Biochemist: What sequences are we starting from?

Structural biologist: The target is an antirestriction protein from Vibrio, possibly just one domain of it: MIVPSKDRLDFLPSMCGTKKSNFNLFEANLYRLAENKITGYSGSYWEFCKHETSIGTAYWLYPNLGDVELTQADNWFHEVVKDETAGIALSLMMLNLFIWYWHDKQDSELQRHYQNRYDALREYALTRSDADTIFRFLD

The binder is a nanobody: EVQLVESGGGLVQAGGSLRLFCAASGFTFDDYFMAWLRQAPGKRREWVALISPSGRALYADSVKDRFTISRDNAKNTVSLQMNSLKPEDTAIYFCARSELFYFDLWGQGTQVTVSS

Here is the predicted structure of the unmutated complex.
């Protein structure tokens, strides 16, 4: 479900925790990852999305670009996918990297927070029709 | 003064090895991730290796198993051991301070040229 314009200010604090420097860092890194994985990416408007699961709220972002060419050279992934498919894949990758980041910073509260966000989004992604595509990118 | 200074670049034949060094000053080195990036002629700067404050490393797929990043927090240095070098590794190599893939401080770069 796309988050309405009136609720967008609460999205990143809900996904990343309420500390402003933390969710700004997450957002900056996500855009760097998009530059690396989406061919020709030069910026876009990003949709904020959420979905309730049995283990918590899944949160993700996607670039509002329509179909995009998504690449992961090491597992020979090079496919045109829907923008939301790419967004879920990139959101999962960034959440996993932030688990690692906060583990290394010895902040167990934030590490657990990102673990919970990762688990909920992974649970949701497994229910989607494009799950195979998402997890072949991530593998 | 906050700065990063790279050294150790040069000309090397394909299949050879080279070790790059980066000296950091003016900030709390132990608090930051450090990275090596490279820029080949006509291409965008790309990350090569990343190392956390505790010494955990992440590598770009093109250099995995050939390059090793390491850090010495007592000396405020980071290094990149490059083995099995290929002509496509030819680039200017930059040391950077980072928070994952967000790079906020850069060195001047050191040239690495791999002849075939």
């Amino acid at each position: 479900m796309i988050v309405p314009s009136k609720d967008r200010l609460d999205f990143l604090p809900s996904m990343c925790g309420t500390k402003k420097s933390n969710f700004n860092l997450f957002e900056a890194n996500l855009y760097r990852l998009a530059e690396n994985k989406i061919t020709g990416y030069s910026g876009s408007y990003w949709e904020f999305c959420k979905h309730e699961t049995s283990i918590g709220t899944a949160y993700w972002l996607y670039p509002n670009l329509g179909d995009v060419e998504l690449t992961q050279a090491d597992n020979w992934f090079h496919e045109v996918v829907k923008d939301e498919t790419a967004g879920i894949a990139l959101s999962l990758m960034m959440l996993n990297l932030f688990i690692w980041y906060w583990h290394d910073k010895q902040d167990s509260e934030l590490q657990r927070h990102y673990q919970n966000r990762y688990d909920a989004l992974r649970e949701y992604a497994l229910t989607r029709s494009d799950a195979d595509t998402i997890f072949r990118f991530l593998d | 003064e906050v700065q990063l200074v790279e050294s150790g670049g040069g000309l090397v034949q394909a299949g050879g090895s080279l070790r790059l060094f980066c000296a950091a000053s003016g900030f709390t080195f132990d608090d930051y991730f450090m990275a090596w990036l490279r820029q080949a002629p006509g291409k965008r700067r790309e990350w090569v290796a990343l190392i956390s404050p505790s010494g955990r490393a992440l590598y770009a797929d093109s250099v995995k198993d050939r390059f090793t990043i390491s850090r010495d927090n007592a000396k405020n240095t980071v290094s990149l051991q490059m083995n099995s070098l290929k002509p496509e590794d030819t680039a200017i190599y930059f040391c950077a301070r980072s928070e994952l893939f967000y790079f906020d401080l850069w060195g001047q770069g050191t040239q690495v040229t791999v002849s075939s």

Biochemist: Where do they meet?

Structural biologist: On a mostly helical surface of the target, where L25, L97, F98, W100 and Y101 form a hydrophobic patch bordered by N29, D104 and K105. The nanobody uses all three CDR loops, and numbering is sequential along each chain. All structures and binding effects here are computed, and only experiments could confirm them.

Biochemist: What does the binder mutation F33→Y do? That CDR1 ring rests on the target's W100 and Y101.

Structural biologist: The mutant is predicted to bind about the same, so F33 stays. Tyrosine gains a hydrogen bond to target D104 but loses W100, perhaps an even trade.

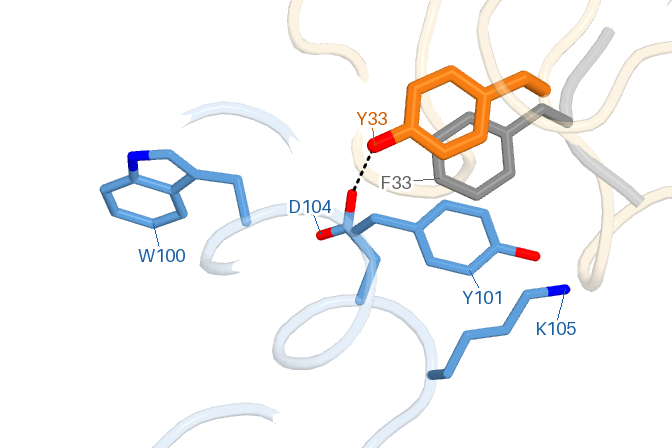
F33→Y beside target W100, Y101 and D104, with the old side chain gray, the new one orange and target residues blue. In every panel, a dashed line is a polar contact in that particular model; a bond that most other predictions lack is treated as absent in the text.

Biochemist: And S52→I in CDR2, where serine hydrogen-bonds to target D104?

Structural biologist: It is predicted to bind far worse, with no reliable docking arrangement. A branched side chain probably has no room there.

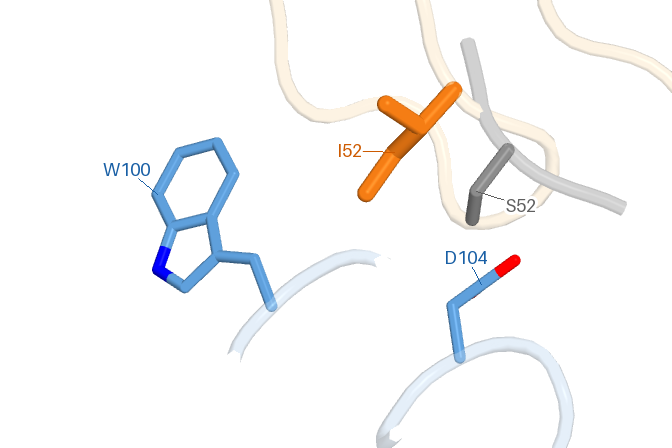
S52→I near target W100 and D104.

Biochemist: Binder D31, in CDR1, hydrogen-bonds to target K105 through its backbone. What about D31→N?

Structural biologist: Predicted binding is essentially unchanged, and D31 stays. The backbone bond survives, so the charge seems to matter little.

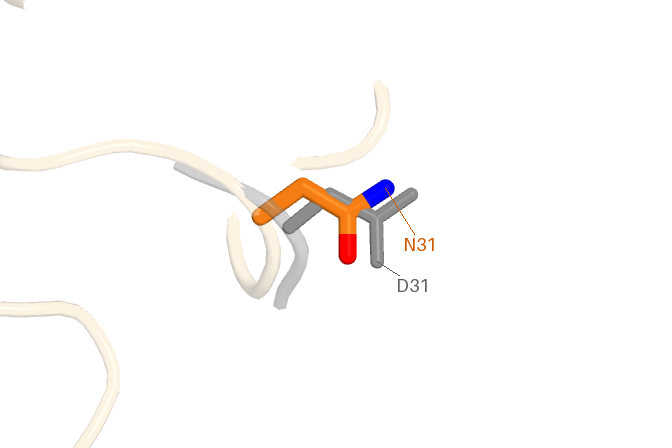
D31→N, with no target residue close enough to be drawn.

Biochemist: R56 in CDR2 leans on target W100. How does R56→W fare?

Structural biologist: This mutant is predicted to bind better and becomes the best design so far. W56 keeps that contact and adds a hydrogen bond to target D104, although binder F33, L58 and L100 lose touch with W100. An indole plausibly suits a spot with both an aromatic and an acidic neighbor.

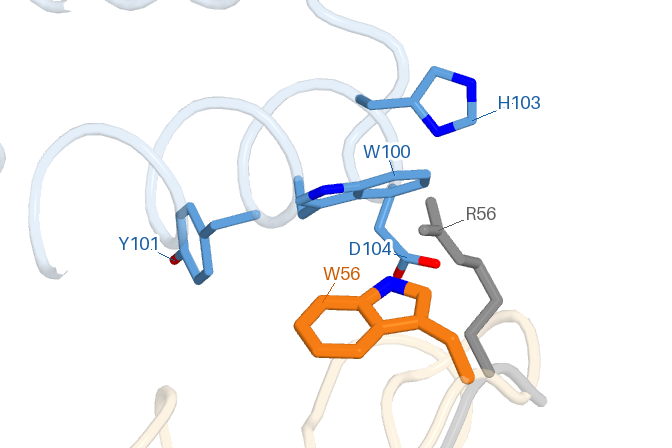
R56→W beside target W100, Y101 and D104.

Biochemist: What about L100→Q in CDR3? That leucine now sits against target F98 and Y101.

Structural biologist: It is predicted to bind far worse, and no convincing complex forms. Losing leucine's hydrophobic contact may cost more than glutamine can recover in this setting.

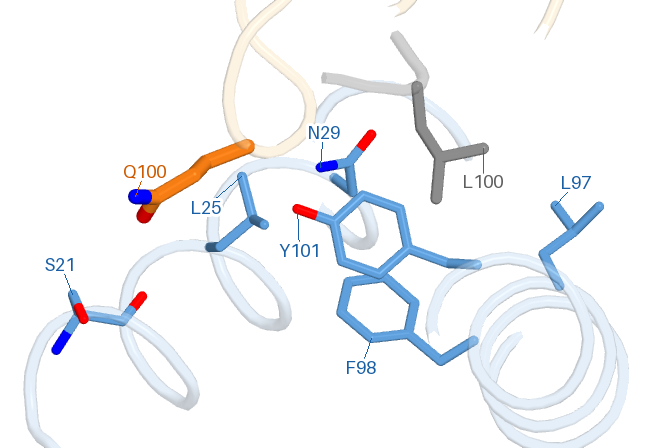
L100→Q laid onto the earlier design's pose, near target L25, N29, F98 and Y101.

Biochemist: How about S52→K, replacing the serine that bonds to target D104?

Structural biologist: The mutant is predicted to bind far worse, without a dependable pose. Lysine complements the acid's charge, but is probably too long for the space.

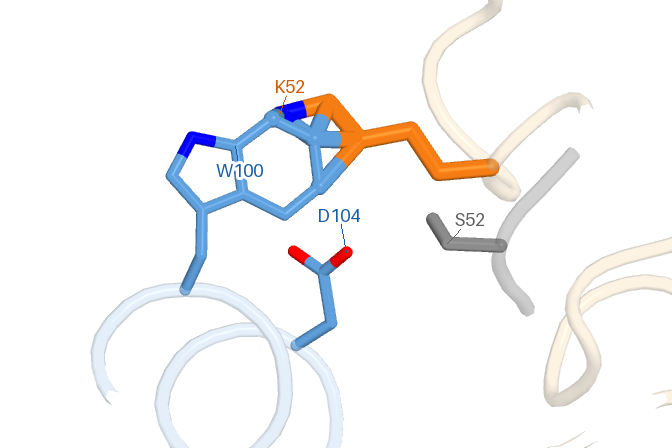
S52→K near target W100 and D104.

Biochemist: Suppose L100→Q comes with F103→E. The leucine touches target F98 and Y101, while F103, also in CDR3, makes no lasting contact.

Structural biologist: The pair is predicted to bind better, giving a new best design so far. E103 forms a salt bridge with target R32. Q100 hydrogen-bonds to the backbone of target K20 and N22, nestles among L25, F98, Y101 and W102, and uses its own backbone to bond with N29 and Y101. Binder E99 gives up several contacts, including its bond to N29.

Since glutamine alone fares badly, the salt bridge may hold the loop where the amide can find partners. No mutant isolates F103→E, so its value alone is unknown.

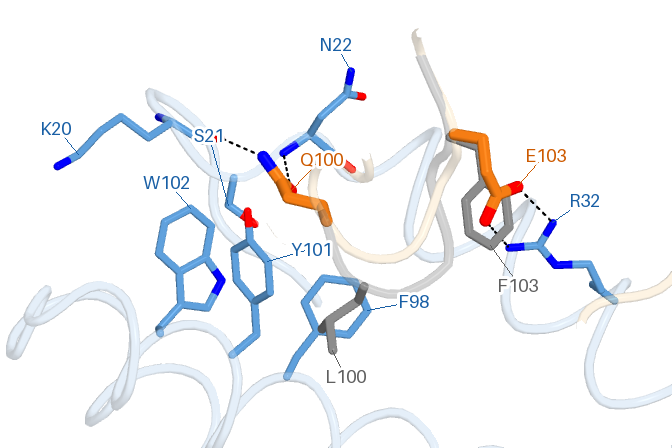
L100→Q and F103→E, with the old binder laid onto the new pose, near target K20, N22, R32 and Y101.

Biochemist: P53 in CDR2 only grazes target D104. What happens with P53→L?

Structural biologist: It is predicted to bind better and takes over as the best design so far. L53 lies against target D104 and K105 and makes a backbone hydrogen bond to D104. Proline lacks a backbone NH, so freeing that donor may help, along with the added packing.

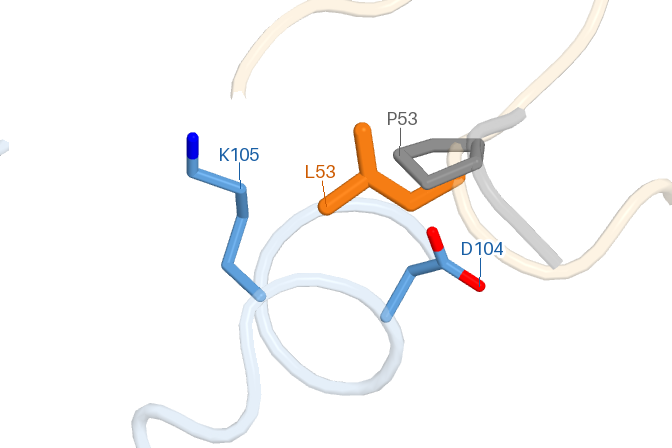
P53→L beside target D104 and K105.

Biochemist: What about F101→L with Y102→F in CDR3? Binder F101 contacts target L97, F98 and Y101 and bonds to R32 through its backbone; Y102 touches L25 and A28.

Structural biologist: The double mutant is predicted to bind about as well, so neither mutation is kept. L101 retains those contacts and adds a backbone bond to target N29, while F102 meets A28, N29 and R32. Similar hydrophobic coverage may suffice, though the two effects cannot be separated.

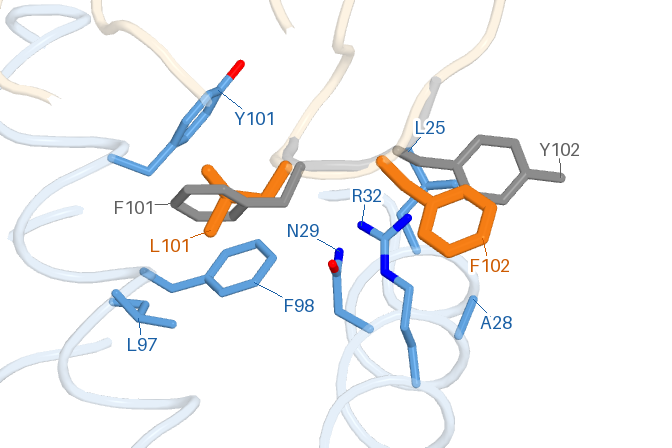
F101→L and Y102→F beside target L25, A28, R32 and F98.

Biochemist: Binder F33 now contacts target Y101 and D104. And F33→I?

Structural biologist: That is predicted to bind far worse, with no trustworthy placement on the target. A short, branched side chain probably cannot replace the flat ring.

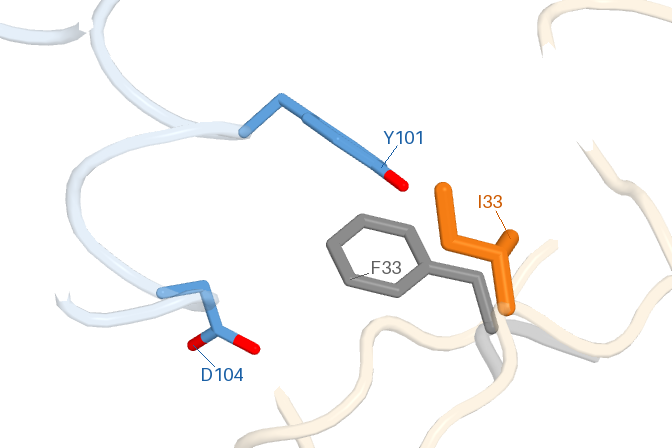
F33→I laid onto the earlier design's pose, near target Y101 and D104.

Biochemist: What of Q100→I, given that glutamine reaches the target backbone at K20 and N22?

Structural biologist: The mutant is predicted to bind worse. I100 touches target L97, F98 and Y101 but makes none of glutamine's hydrogen bonds, and the salt bridge from framework R44 to target E35 disappears. With E103 present, hydrophobic contact alone seems a poorer fit.

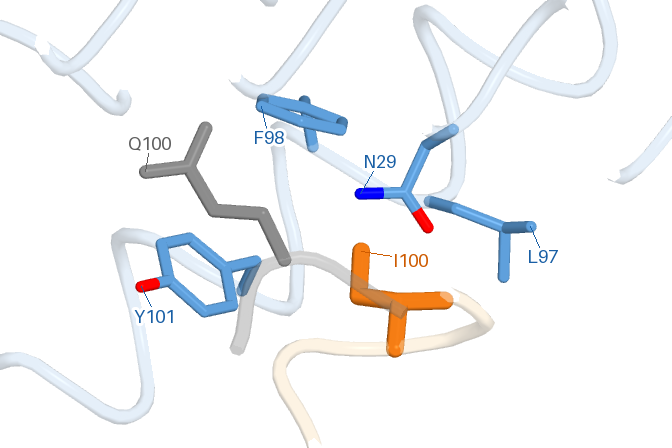
Q100→I, with the old binder laid onto the new pose, near target L97, F98 and Y101.

Biochemist: And F33→W, enlarging the ring against target Y101 and D104?

Structural biologist: It is predicted to bind worse. W33 keeps both contacts and hydrogen-bonds to D104, but binder W56 loses its hold on target W100 and D104. The two indoles may compete for space.

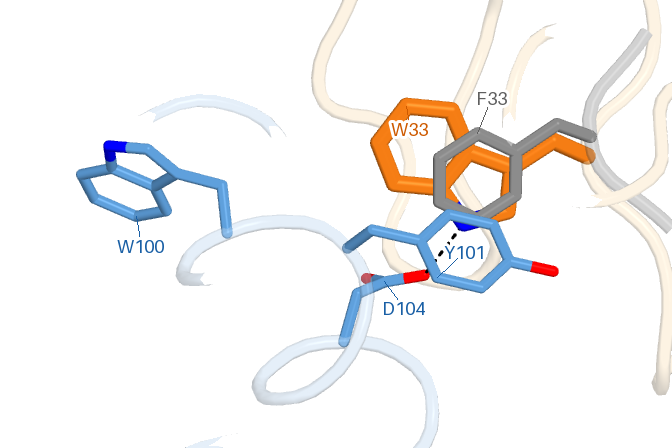
F33→W beside target W100, Y101 and D104.

Biochemist: What does Q100→S do, swapping the amide that bonds to target K20 and N22 for a hydroxyl?

Structural biologist: This one is predicted to bind far worse. Serine keeps the backbone bonds to target N29 and Y101 but loses K20, N22 and W102. Polarity without glutamine's reach apparently falls short.

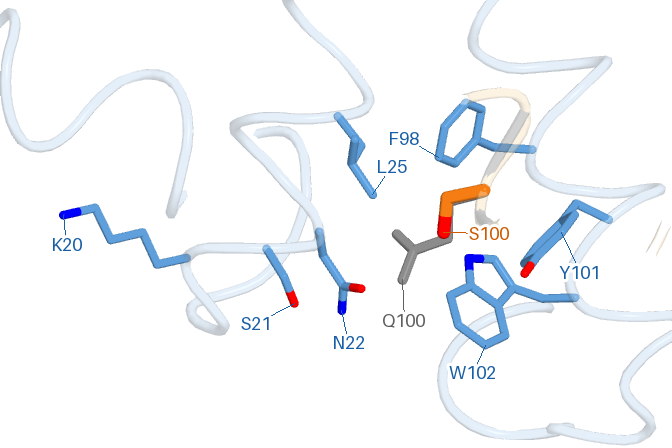
Q100→S near target K20, N22, Y101 and W102.

Biochemist: How about F33→L with S52→R? The ring meets target Y101 and D104, and the serine now just brushes D104.

Structural biologist: Together they are predicted to bind far worse, and no credible pose emerges. Ring loss at 33 and bulk at 52 both echo earlier setbacks, so either could be responsible.

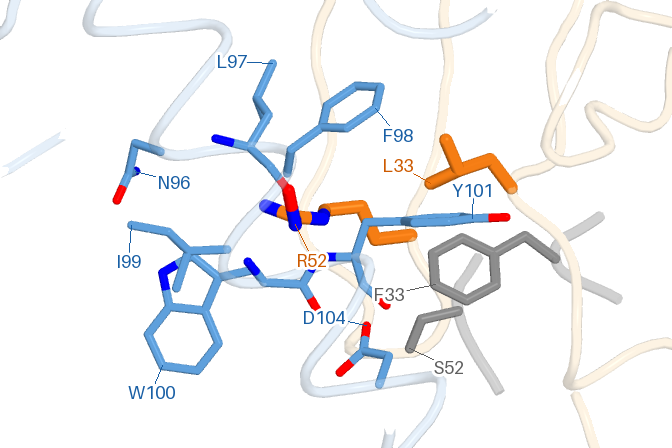
F33→L and S52→R near target W100, Y101 and D104.

Biochemist: Binder Y102 covers target L25 and A28. What about Y102→H?

Structural biologist: The mutant is predicted to bind far worse, with no settled binding mode. A smaller, more polar ring may suit those nonpolar residues poorly, though the contacts hardly explain so large a drop.

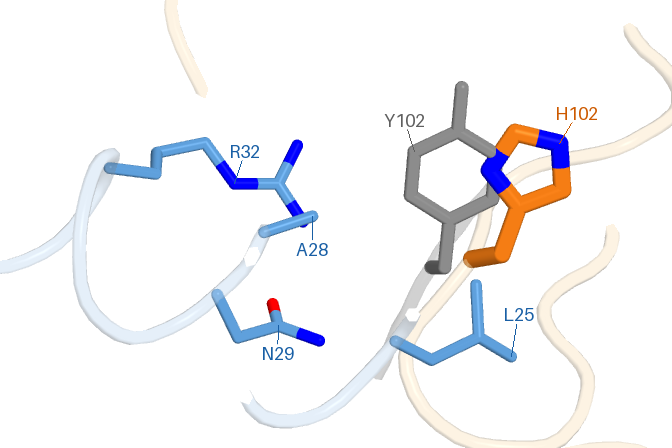
Y102→H laid onto the earlier design's pose, near target L25, A28, N29 and R32.

Biochemist: And L53→F, where leucine lies along target D104 and K105?

Structural biologist: It is predicted to bind worse. The backbone bond to D104 remains, but the packing against both residues is lost, suggesting that leucine's shape matters too.

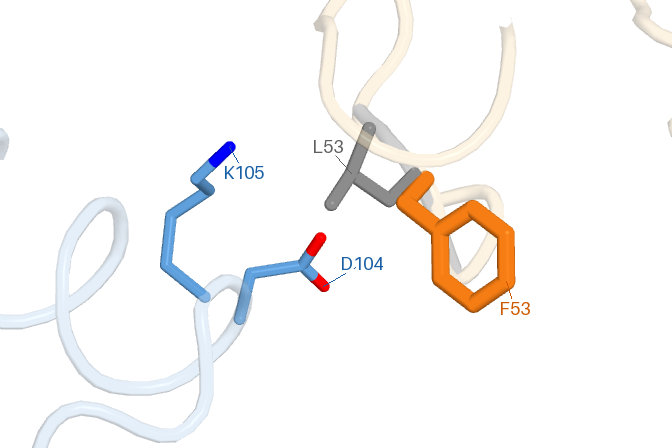
L53→F beside target D104 and K105.

Biochemist: What about S52→A, at the serine that skims target D104?

Structural biologist: Predicted binding is about the same, so S52 stays. Alanine makes equally light contact, which suggests small size matters more than the hydroxyl.

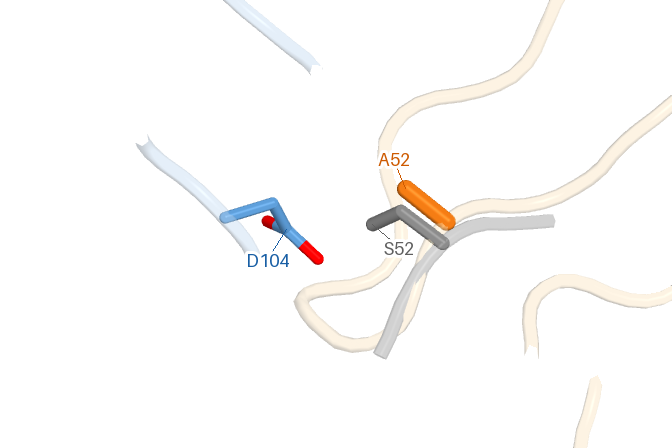
S52→A beside target D104.

Biochemist: Which design comes out best overall?

Structural biologist: The one carrying P53→L, R56→W, L100→Q and F103→E. It is predicted to bind far better than the start, with a confidently modelled interface: EVQLVESGGGLVQAGGSLRLFCAASGFTFDDYFMAWLRQAPGKRREWVALISLSGWALYADSVKDRFTISRDNAKNTVSLQMNSLKPEDTAIYFCARSEQFYEDLWGQGTQVTVSS

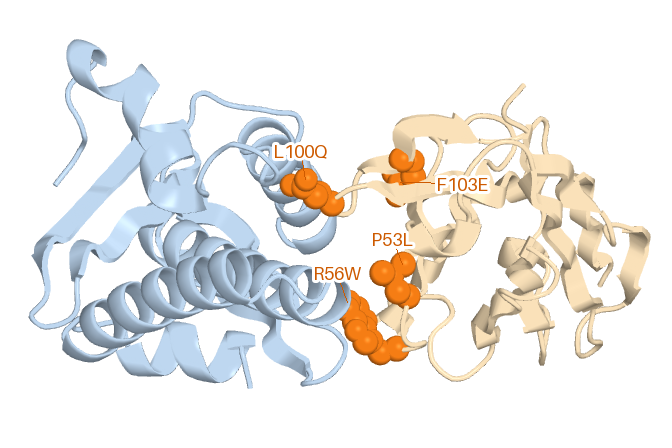
The whole final complex, with the target pale blue, the binder pale orange and the changed side chains as orange spheres.

Biochemist: So what does this target want from a binder?

Structural biologist: In CDR3, the predictions favor Q100 reaching the target backbone at K20 and N22, together with E103 opposite target R32. Hydrophobic side chains at binder 101 and 102 cover the patch around target F98 and L25. Around target W100, Y101 and D104, they favor phenylalanine at binder 33, with tyrosine comparable on the starting design, a small residue at 52, leucine at 53 and tryptophan at 56.

They argue against bulk at 52, isoleucine or tryptophan at 33, phenylalanine at 53 and histidine at 102. At 100, they disfavor serine, isoleucine, and glutamine without its E103 partner.